A methionine in a loop is the most distinctive residue of this site on a BlaI/MecI/CopY family transcriptional regulator from Bacteroidota, and the binder addressing it is a nanobody. Every structure and outcome here is predicted by computation, not measured.

Target sequence: MKSSKQENNTSEPTKSELEILQVLWQYGPSTVRFVNDKLNEQKREVNYMSTQKLMLIMLDKGFVTKDASQMTHIYKAAVDENKTKGFLLDRVVDNLFNGSASSLMMQLLGNKKISPEEMEEFKELIKKIDQKS

Starting nanobody: QVQLVESGGGLVQAGGSLRLSCAASGSVSSINRRGWYRQAPGKERELVAAIDYLTDSTYYADSVKGRFTISRDNAKNTVYLQMNSLKPEDTAVYYCAAATDETDDPYWGQGTQVTVSS

This is the structural model for those sequences.
Amino acid sequence: MKSSKQENNTSEPTKSELEILQVLWQYGPSTVRFVNDKLNEQKREVNYMSTQKLMLIMLDKGFVTKDASQMTHIYKAAVDENKTKGFLLDRVVDNLFNGSASSLMMQLLGNKKISPEEMEEFKELIKKIDQKS
Amino acid sequence: QVQLVESGGGLVQAGGSLRLSCAASGSVSSINRRGWYRQAPGKERELVAAIDYLTDSTYYADSVKGRFTISRDNAKNTVYLQMNSLKPEDTAVYYCAAATDETDDPYWGQGTQVTVSS
């Protein structure tokens, strides 16, 4: 039985991995303790060992790098935030909405999670795009 | 709380060897990494070698790779630094350090002097 997985730089981050990346994108290079504290503060309850093990998995997957030249490791995101979010959005559009970005937008508008302020921002954005065409 | 006690330093001729020891006591179950730093006069403290308890991976500074070896004895809560082919540039106070999952700051030993004569 193979005991380790091959490196896969194109794999999609899991939900938990994305939570860690969001912390690293927002706060920059960080210790496991800092990431764990932010996860507990902002996302969900998770213990330190679980965070540490996941960050080691993410290191193997190429989602983060670490500086081991200090006693406490400093991790940073190894994947670009905008490219990662763009890639994930494209996958959602392709896989769940048959490549139709308008279908995704209709789903979001029907979800009732859009605040009145966000709705007005969307309307203004659409207006600006229409004026440019 | 973790207490660290170094031993094994001393004076040695260039090309010689020394073995440093660092015994840990207290809350040792929380230790996730052990290492050795050194500080030469007028220089900043640098990490020389470390061992990760979770992965068993090791780190060595480029200046000592191939000459120094870190190892551990879990039954004694002790780590060792085997220093071979010593050079005058290795002269420094050597400190052992331990990282835990309790804080970002390592625990430190008191230091042991290593002097390599030419």
């Amino acid at each position: 039985m193979k005991s380790s997985k091959q490196e896969n730089n194109t794999s999609e981050p899991t939900k938990s991995e994305l939570e860690i990346l969001q912390v690293l994108w927002q706060y920059g290079p960080s210790t496991v303790r800092f990431v764990n504290d932010k996860l507990n503060e902002q996302k969900r309850e998770v213990n330190y060992m679980s965070t540490q093990k996941l960050m080691l998995i993410m290191l193997d997957k190429g989602f983060v790098t670490k500086d081991a030249s200090q006693m406490t490791h400093i991790y940073k995101a190894a994947v670009d935030e905008n490219k990662t979010k763009g890639f994930l959005l494209d996958r959602v559009v392709d896989n769940l909405f048959n490549g139709s970005a308008s279908s995704l937008m209709m789903q979001l508008l029907g979800n009732k999670k859009i605040s009145p302020e966000e709705m007005e921002e969307f309307k203004e954005l659409i207006k600006k795009i229409d004026q440019k065409s | 709380q973790v207490q660290l006690v170094e031993s094994g330093g001393g004076l040695v001729q260039a090309g010689g060897s020394l073995r440093l020891s660092c015994a840990a006591s207290g809350s040792v179950s929380s230790i996730n990494r052990r290492g050795w730093y050194r500080q030469a006069p007028g220089k900043e403290r640098e990490l020389v070698a470390a061992i990760d308890y979770l992965t068993d991976s090791t780190y060595y500074a480029d200046s000592v790779k191939g000459r120094f070896t870190i190892s551990r004895d879990n039954a004694k809560n002790t780590v060792y630094l085997q220093m071979n082919s010593l050079k005058p540039e290795d002269t420094a106070v050597y400190y052992c350090a331990a990282a835990t999952d309790e804080t970002d700051d390592p625990y430190w030993g008191q230091g042991t002097q290593v002097t390599v004569s030419s």

Numbering runs sequentially along each chain and follows no antibody scheme. At the start, that methionine, target Met71, lies among the binder's Arg33 in CDR1, Tyr37 in the framework, and Ala97, Ala99 and Pro106 in CDR3. CDR3 also meets target Thr31, Arg33, Tyr48 and Thr72, while CDR2 reaches the helix bearing target Gln52 and Leu56. Each change is made to the working design, the best nanobody so far.

Q: Binder Asn32 in CDR1 grazes target Tyr48 and Gln52, and binder Ala97 rests against target Met71. How does N32Q/A97F fare?

A: It is inferior to the start by the score and is dropped. No reliable pose emerges. Both side chains grow, so crowding is plausible, but neither change can be singled out.

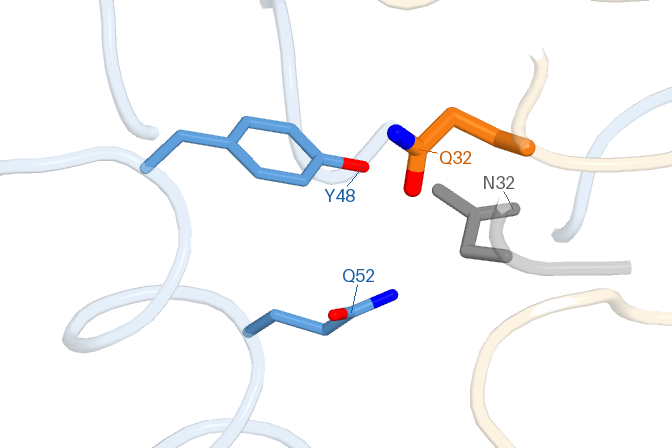
N32Q beside target Tyr48 and Gln52, with the old side chain gray, the new one orange and target residues blue. Only one of the repeated predictions is pictured each time, with dashes for its possible hydrogen bonds; the text goes by what most predictions agree on, which may be fewer bonds.

Q: In CDR3, binder Asp101 lies against target Tyr48 and hydrogen-bonds through its backbone to target Arg33. What does D101S do?

A: This design is superior by the score and becomes the working design. Serine keeps both contacts, so they do not explain the gain, though they evidently need no acidic side chain here.

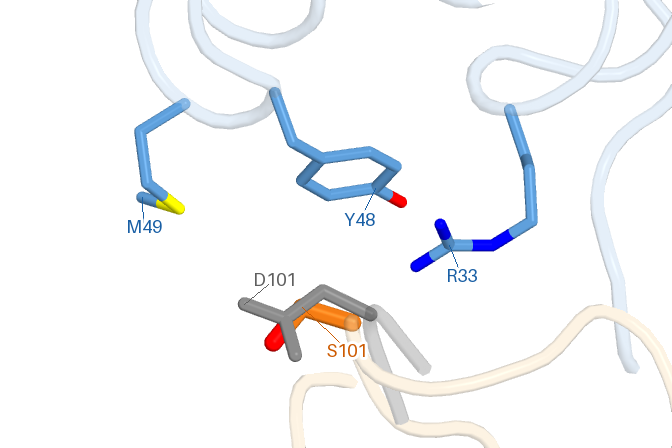
D101S with target Arg33, Tyr48 and Met49.

Q: Binder Asp104, also in CDR3, touches target Thr31 and Arg33, hydrogen-bonding to Thr31 and, through its backbone, to target Thr72. What comes of D104S?

A: By the score it is inferior, and aspartate stays. Only the backbone bond to Thr72 survives. Serine is probably too short to reach Thr31, and it offers no negative charge to complement the target's arginine.

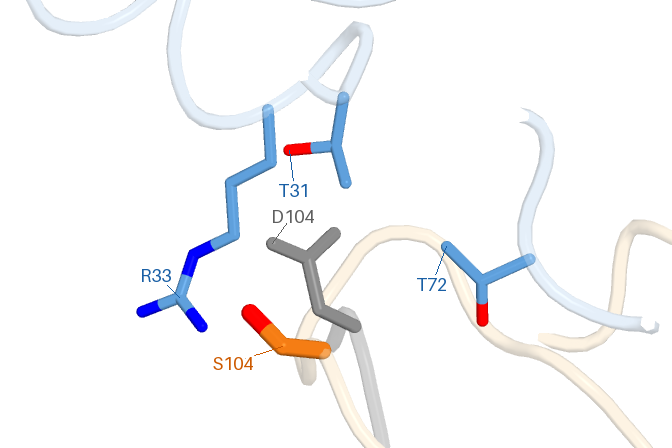
D104S among target Thr31, Arg33 and Thr72.

Q: Binder Ala97 sets its small side chain against target Met71. How does A97I compare?

A: Isoleucine proves inferior by the score and is not kept. The complex cannot be placed with confidence, perhaps because a branched side chain takes space the methionine needs.

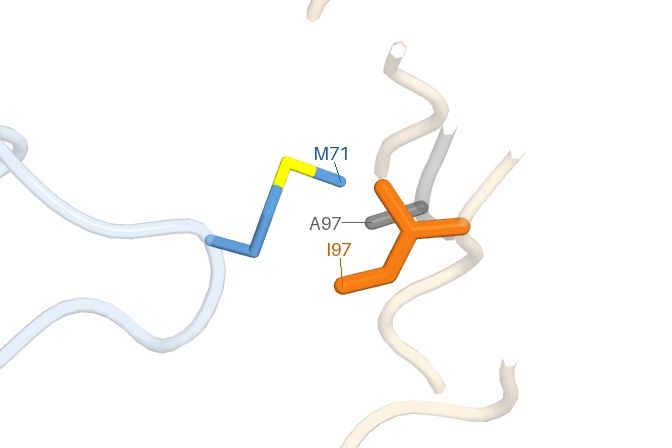
A97I next to target Met71.

Q: Binder Gly35 in CDR1 makes only glancing contact with target Met71. What happens with G35V?

A: The score rates it inferior, so glycine remains. There is no dependable pose to inspect. Valine may crowd the methionine or strain a backbone suited to glycine.

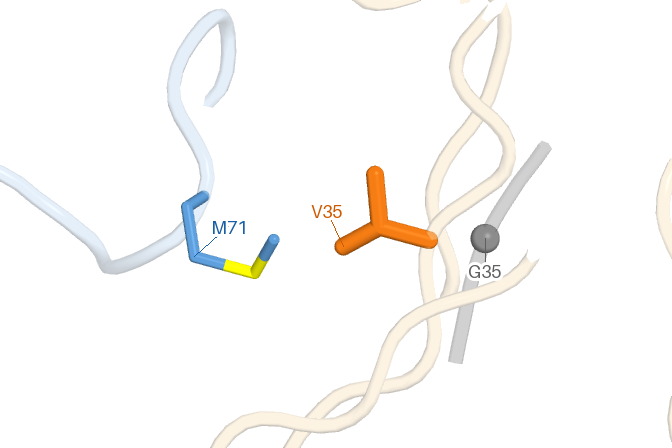
G35V next to target Met71.

Q: Binder Pro106, late in CDR3, leans on target Met71. What is the effect of P106L?

A: The result is superior by the score, and Leu106 joins Ser101 in the working design. Leucine still contacts Met71, and binder Tyr37 gains a hydrogen bond to target Gln70. Binder Arg33 gives up its contact with Met71 and its bonds to the backbone of target Ala68 and Gln70. A more flexible hydrophobic residue may let the target loop settle differently against the framework.

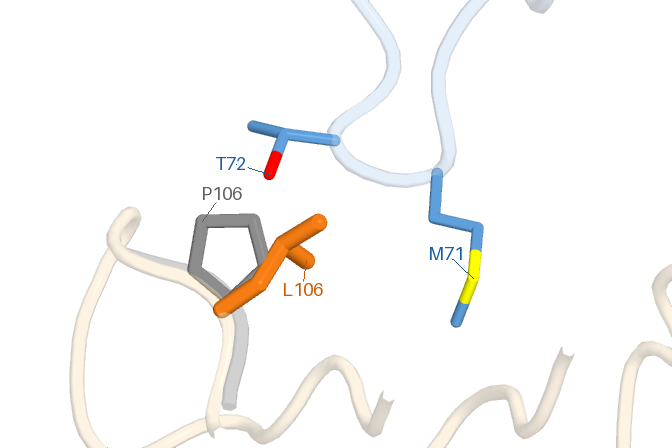
P106L with target Met71 and Thr72.

Q: Binder Gly35 brushes target Met71, and binder Leu106 lies against it. Where does G35I/L106W land?

A: It is far inferior by the score, and both changes are discarded. No trustworthy pose results. Added bulk around the methionine is a likely cause, though this design cannot divide the blame.

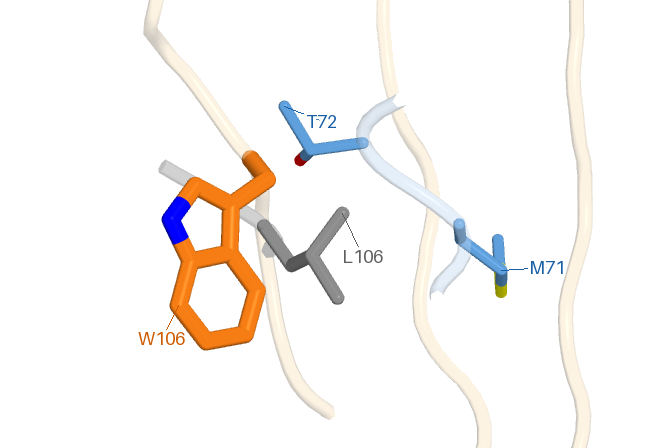
L106W near target Met71 and Thr72, with the variant laid onto the earlier design's pose.

Q: In the working design, binder Asn32 hydrogen-bonds to target Tyr48. What does N32D bring?

A: A far inferior design by the score, so asparagine is retained. Asp32 bonds to target His73 instead. Binder Arg33 regains contacts with target Gln70 and Met71 but sits near the like charge of target Lys66. Binder Tyr37 loses its bond to Gln70, and CDR2 loses contacts with target Gln52 and Leu56. Exchanging an amide that can donate hydrogen bonds for a charged acceptor seems to rearrange much of the interface.

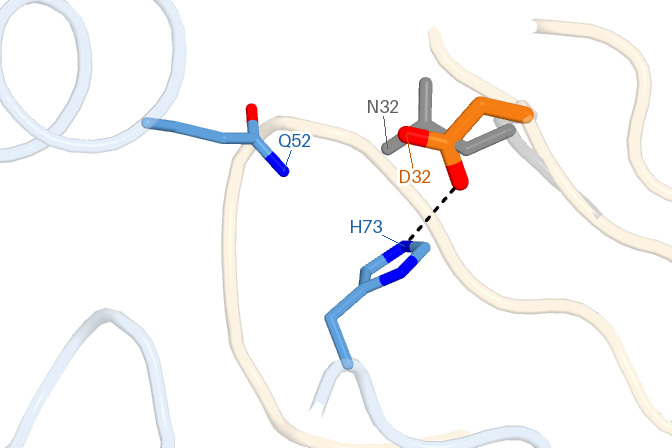
N32D with target Gln52 and His73, with the old binder laid onto the new pose.

Q: Binder Ser30 in CDR1 has no consistent contact with the target. How does S30T turn out?

A: The two are about level by the score, and the working design stands. Threonine finds no steady partner either, which probably explains the indifference, although binder Thr55 loses touch with target Leu56.

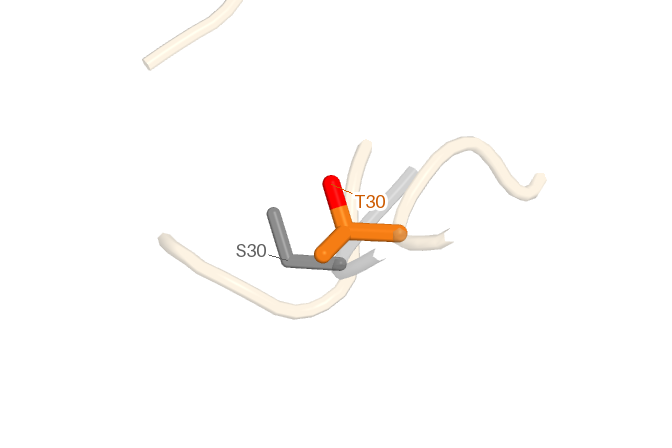
S30T, with no target residue close enough to be drawn.

Q: Binder Ala97 still sits against target Met71. What follows from A97R?

A: By the score this is far inferior, and it is set aside. The pose is uncertain. Phenylalanine, isoleucine and arginine have now all appeared here in inferior designs, the last two as single changes, suggesting that size matters whatever the chemistry.

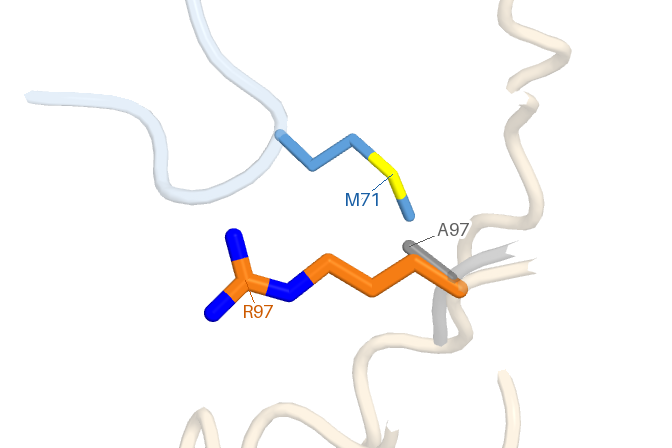
A97R beside target Met71.

Q: Binder Gly35 lightly touches target Met71. How does G35V do now that the binder carries Leu106?

A: It comes out far inferior by the score, and glycine stays. Again no reliable pose is found. Valine does poorly in both backgrounds, consistent with there being little room for a side chain.

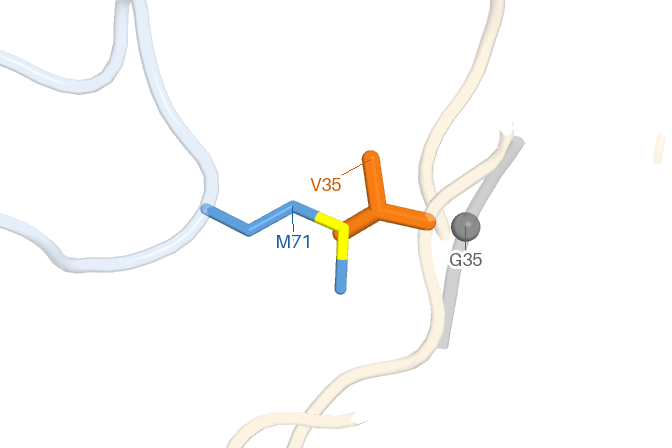
G35V and target Met71, with the variant laid onto the earlier design's pose.

Q: Binder Ala50 in CDR2 only just reaches target Met71. What does A50L do?

A: The score marks it far inferior, and alanine is kept. Leucine contacts target Ser69, Gln70 and Met71, but the pose shifts. Binder Arg33 and Tyr37 lose their hydrogen bonds to the Met71 backbone, and Tyr37 its bond to Gln70. Binder Asn32 now bonds to target His73, while binder Arg33 bonds to the backbone of target Asp67 and nears positively charged target Lys66. The extra packing apparently levers the loop away from its original partners.

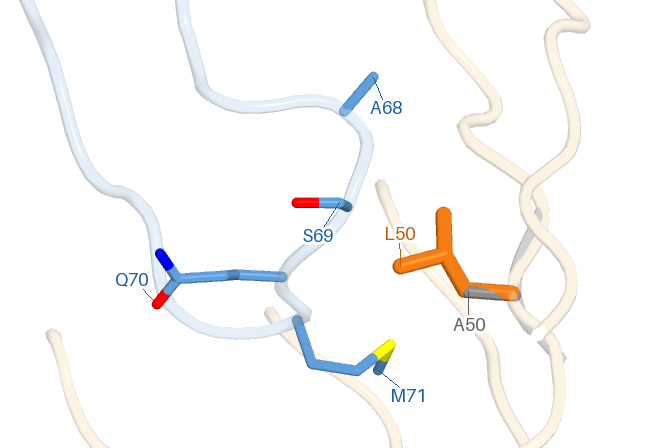
A50L with target Ala68, Ser69, Gln70 and Met71, with the old binder laid onto the new pose.

Q: In CDR3, binder Thr100 skims target Tyr48, while binder Ser101 rests on it and bonds through its backbone to target Arg33. What about T100A/S101T?

A: The pair is inferior by the score and is not carried forward. Ala100 has no steady contact. Thr101 touches target Tyr48 and Met49, its backbone bond moving to Tyr48, and binder Tyr59 picks up target Ser69. Losing the bond to target Arg33 may matter, but the two changes are not separated.

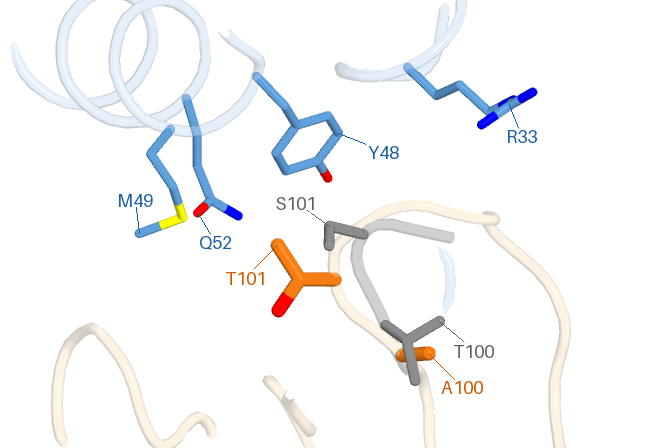
T100A/S101T with target Arg33, Tyr48, Met49 and Gln52.

Q: Binder Leu106 presses against target Met71. How does L106W fare alone?

A: Tryptophan is far inferior by the score, so leucine stays. It touches both Met71 and target Thr72, while binder Asp104 stops packing against target Thr31. The large ring may disturb that neighbouring contact, and it is costly even without G35I.

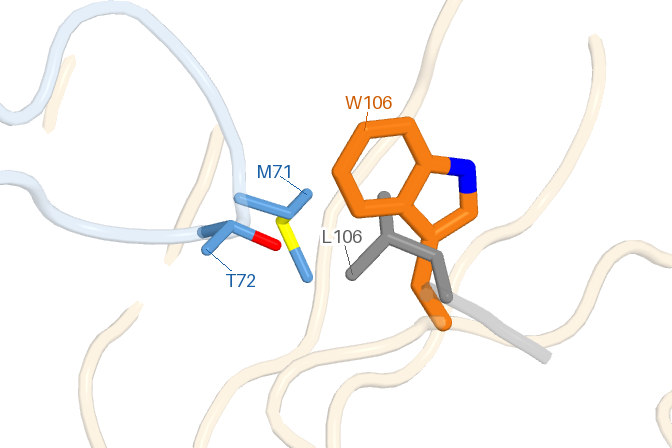
L106W against target Met71 and Thr72.

Q: Binder Arg33 bonds to the backbone of target Met71 and lies on target His73, while binder Asp104 engages target Thr31, Arg33 and Thr72. What results from R33T/D104N?

A: This design is far inferior by the score, and neither change is kept. Thr33 merely touches Met71 and Asn104 merely touches target Arg33, while binder Tyr59 gains contact with target Ser69. Both positions lose their hydrogen bonds, a likely cause, though the share of each is unknown.

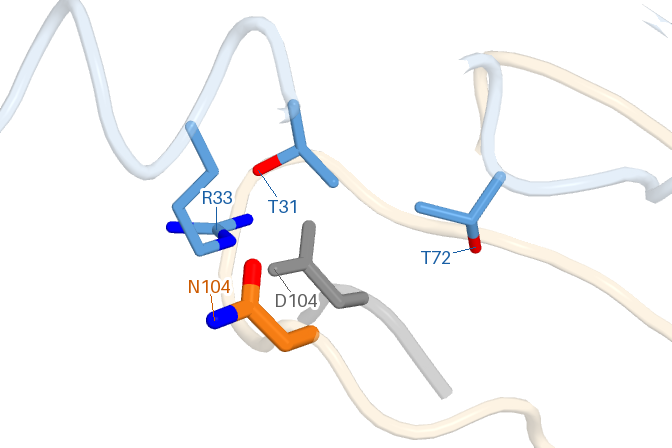
D104N among target Thr31, Arg33 and Thr72.

Q: Binder Asp104 bonds to target Thr31 and Thr72 and lies against target Arg33. How does D104E compare?

A: Glutamate is inferior by the score, leaving aspartate in place. It keeps both bonds and adds others to target Tyr48 and the backbone of target Arg33, but no longer packs against Thr31. Binder Arg33 and Tyr59 gain contacts with target Met71 and Ser69 respectively. These additions do not explain the outcome; perhaps the longer side chain is harder to hold in position.

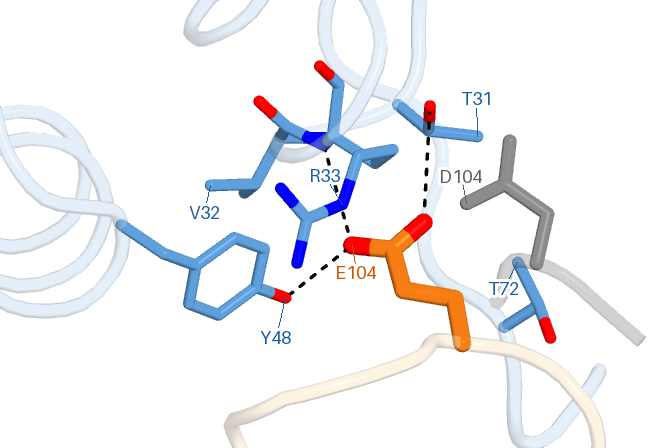
D104E with target Thr31, Val32, Arg33, Tyr48 and Thr72.

Q: Binder Glu102 in CDR3 bonds through its backbone to target Arg33, and binder Leu106 contacts target Met71. What does E102G/L106P yield?

A: By the score, a far inferior design, which is dropped. Gly102 hardly reaches the target's arginine. Pro106 still touches Met71, binder Arg33 resumes its starting contacts with that loop, and binder Thr55 loses target Leu56. Proline has already ranked below leucine, and glycine may add to the cost by loosening CDR3.

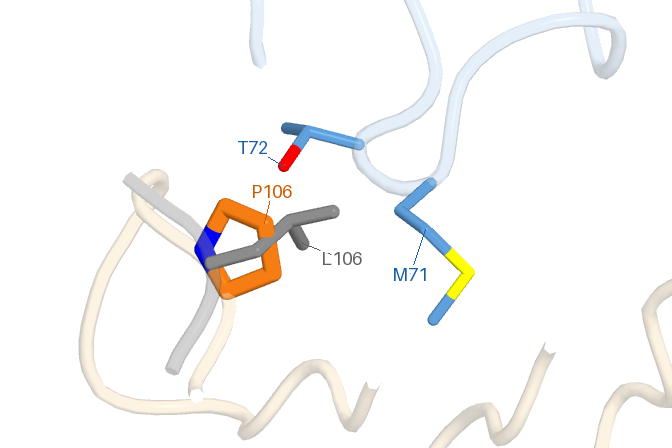
L106P beside target Met71 and Thr72.

Q: Binder Arg34 in CDR1 grazes target Met71, and binder Leu54 in CDR2 lies against target Gln52 and Leu56. How does R34I/L54I fare?

A: It is superior by the score, and both changes enter the working design. Ile34 still only grazes Met71, Ile54 keeps Gln52 but not Leu56, and binder Asn32 gains a hydrogen bond to Gln52. That bond may contribute, but neither change can be credited alone.

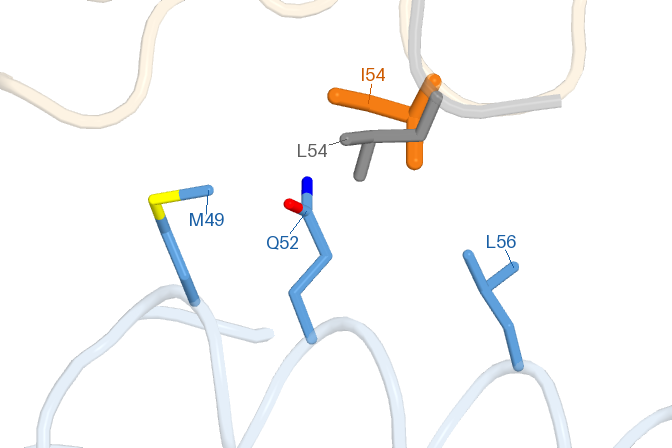
L54I with target Met49, Gln52 and Leu56.

Q: Which design is best overall?

A: The one carrying R34I/L54I/D101S/P106L. It is far superior to the start by the score, and its interface is predicted with moderate confidence.

Final nanobody: QVQLVESGGGLVQAGGSLRLSCAASGSVSSINRIGWYRQAPGKERELVAAIDYITDSTYYADSVKGRFTISRDNAKNTVYLQMNSLKPEDTAVYYCAAATSETDDLYWGQGTQVTVSS

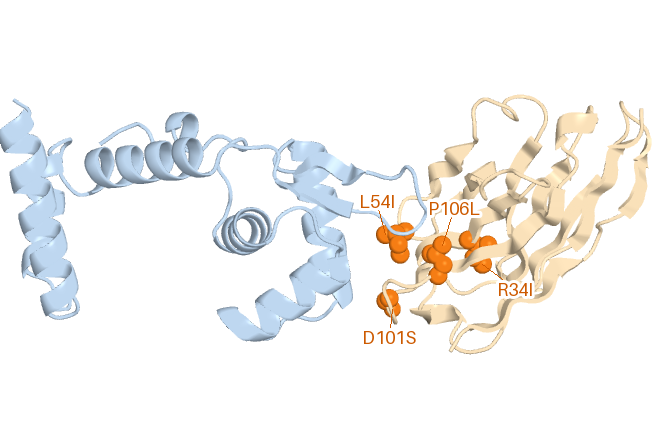
The whole final complex, with the target pale blue, the binder pale orange and the side chains that differ from the start as orange spheres.

Q: What does this target want from a binder?

A: The predictions favor an uncrowded, largely hydrophobic pocket for target Met71. On the binder, that means small residues at Gly35, Ala50 and Ala97, and leucine over proline or tryptophan at 106. Binder Tyr37, Leu47 and Ala99 complete the pocket, though none is varied here. Binder Arg33 and Tyr37 also hydrogen-bond to the methionine's backbone.

Around the pocket, the predictions favor closely fitted polar contacts. Binder Asn32 offers a neutral amide to target Tyr48 and Gln52, with binder Ile54 and Thr55 resting on the same helix. The backbones of binder Ser101 and Glu102 bond to target Arg33. Binder Asp104 bonds to target Thr31 and Thr72 and, in the final model, forms a salt bridge with that arginine.

They disfavor extra bulk at binder positions 35, 50 and 97, aspartate at 32, and either shortening or lengthening Asp104. Added contacts alone are a poor guide to predicted binding, since A50L, L106W and D104E each touch more target residues and are all inferior by the score.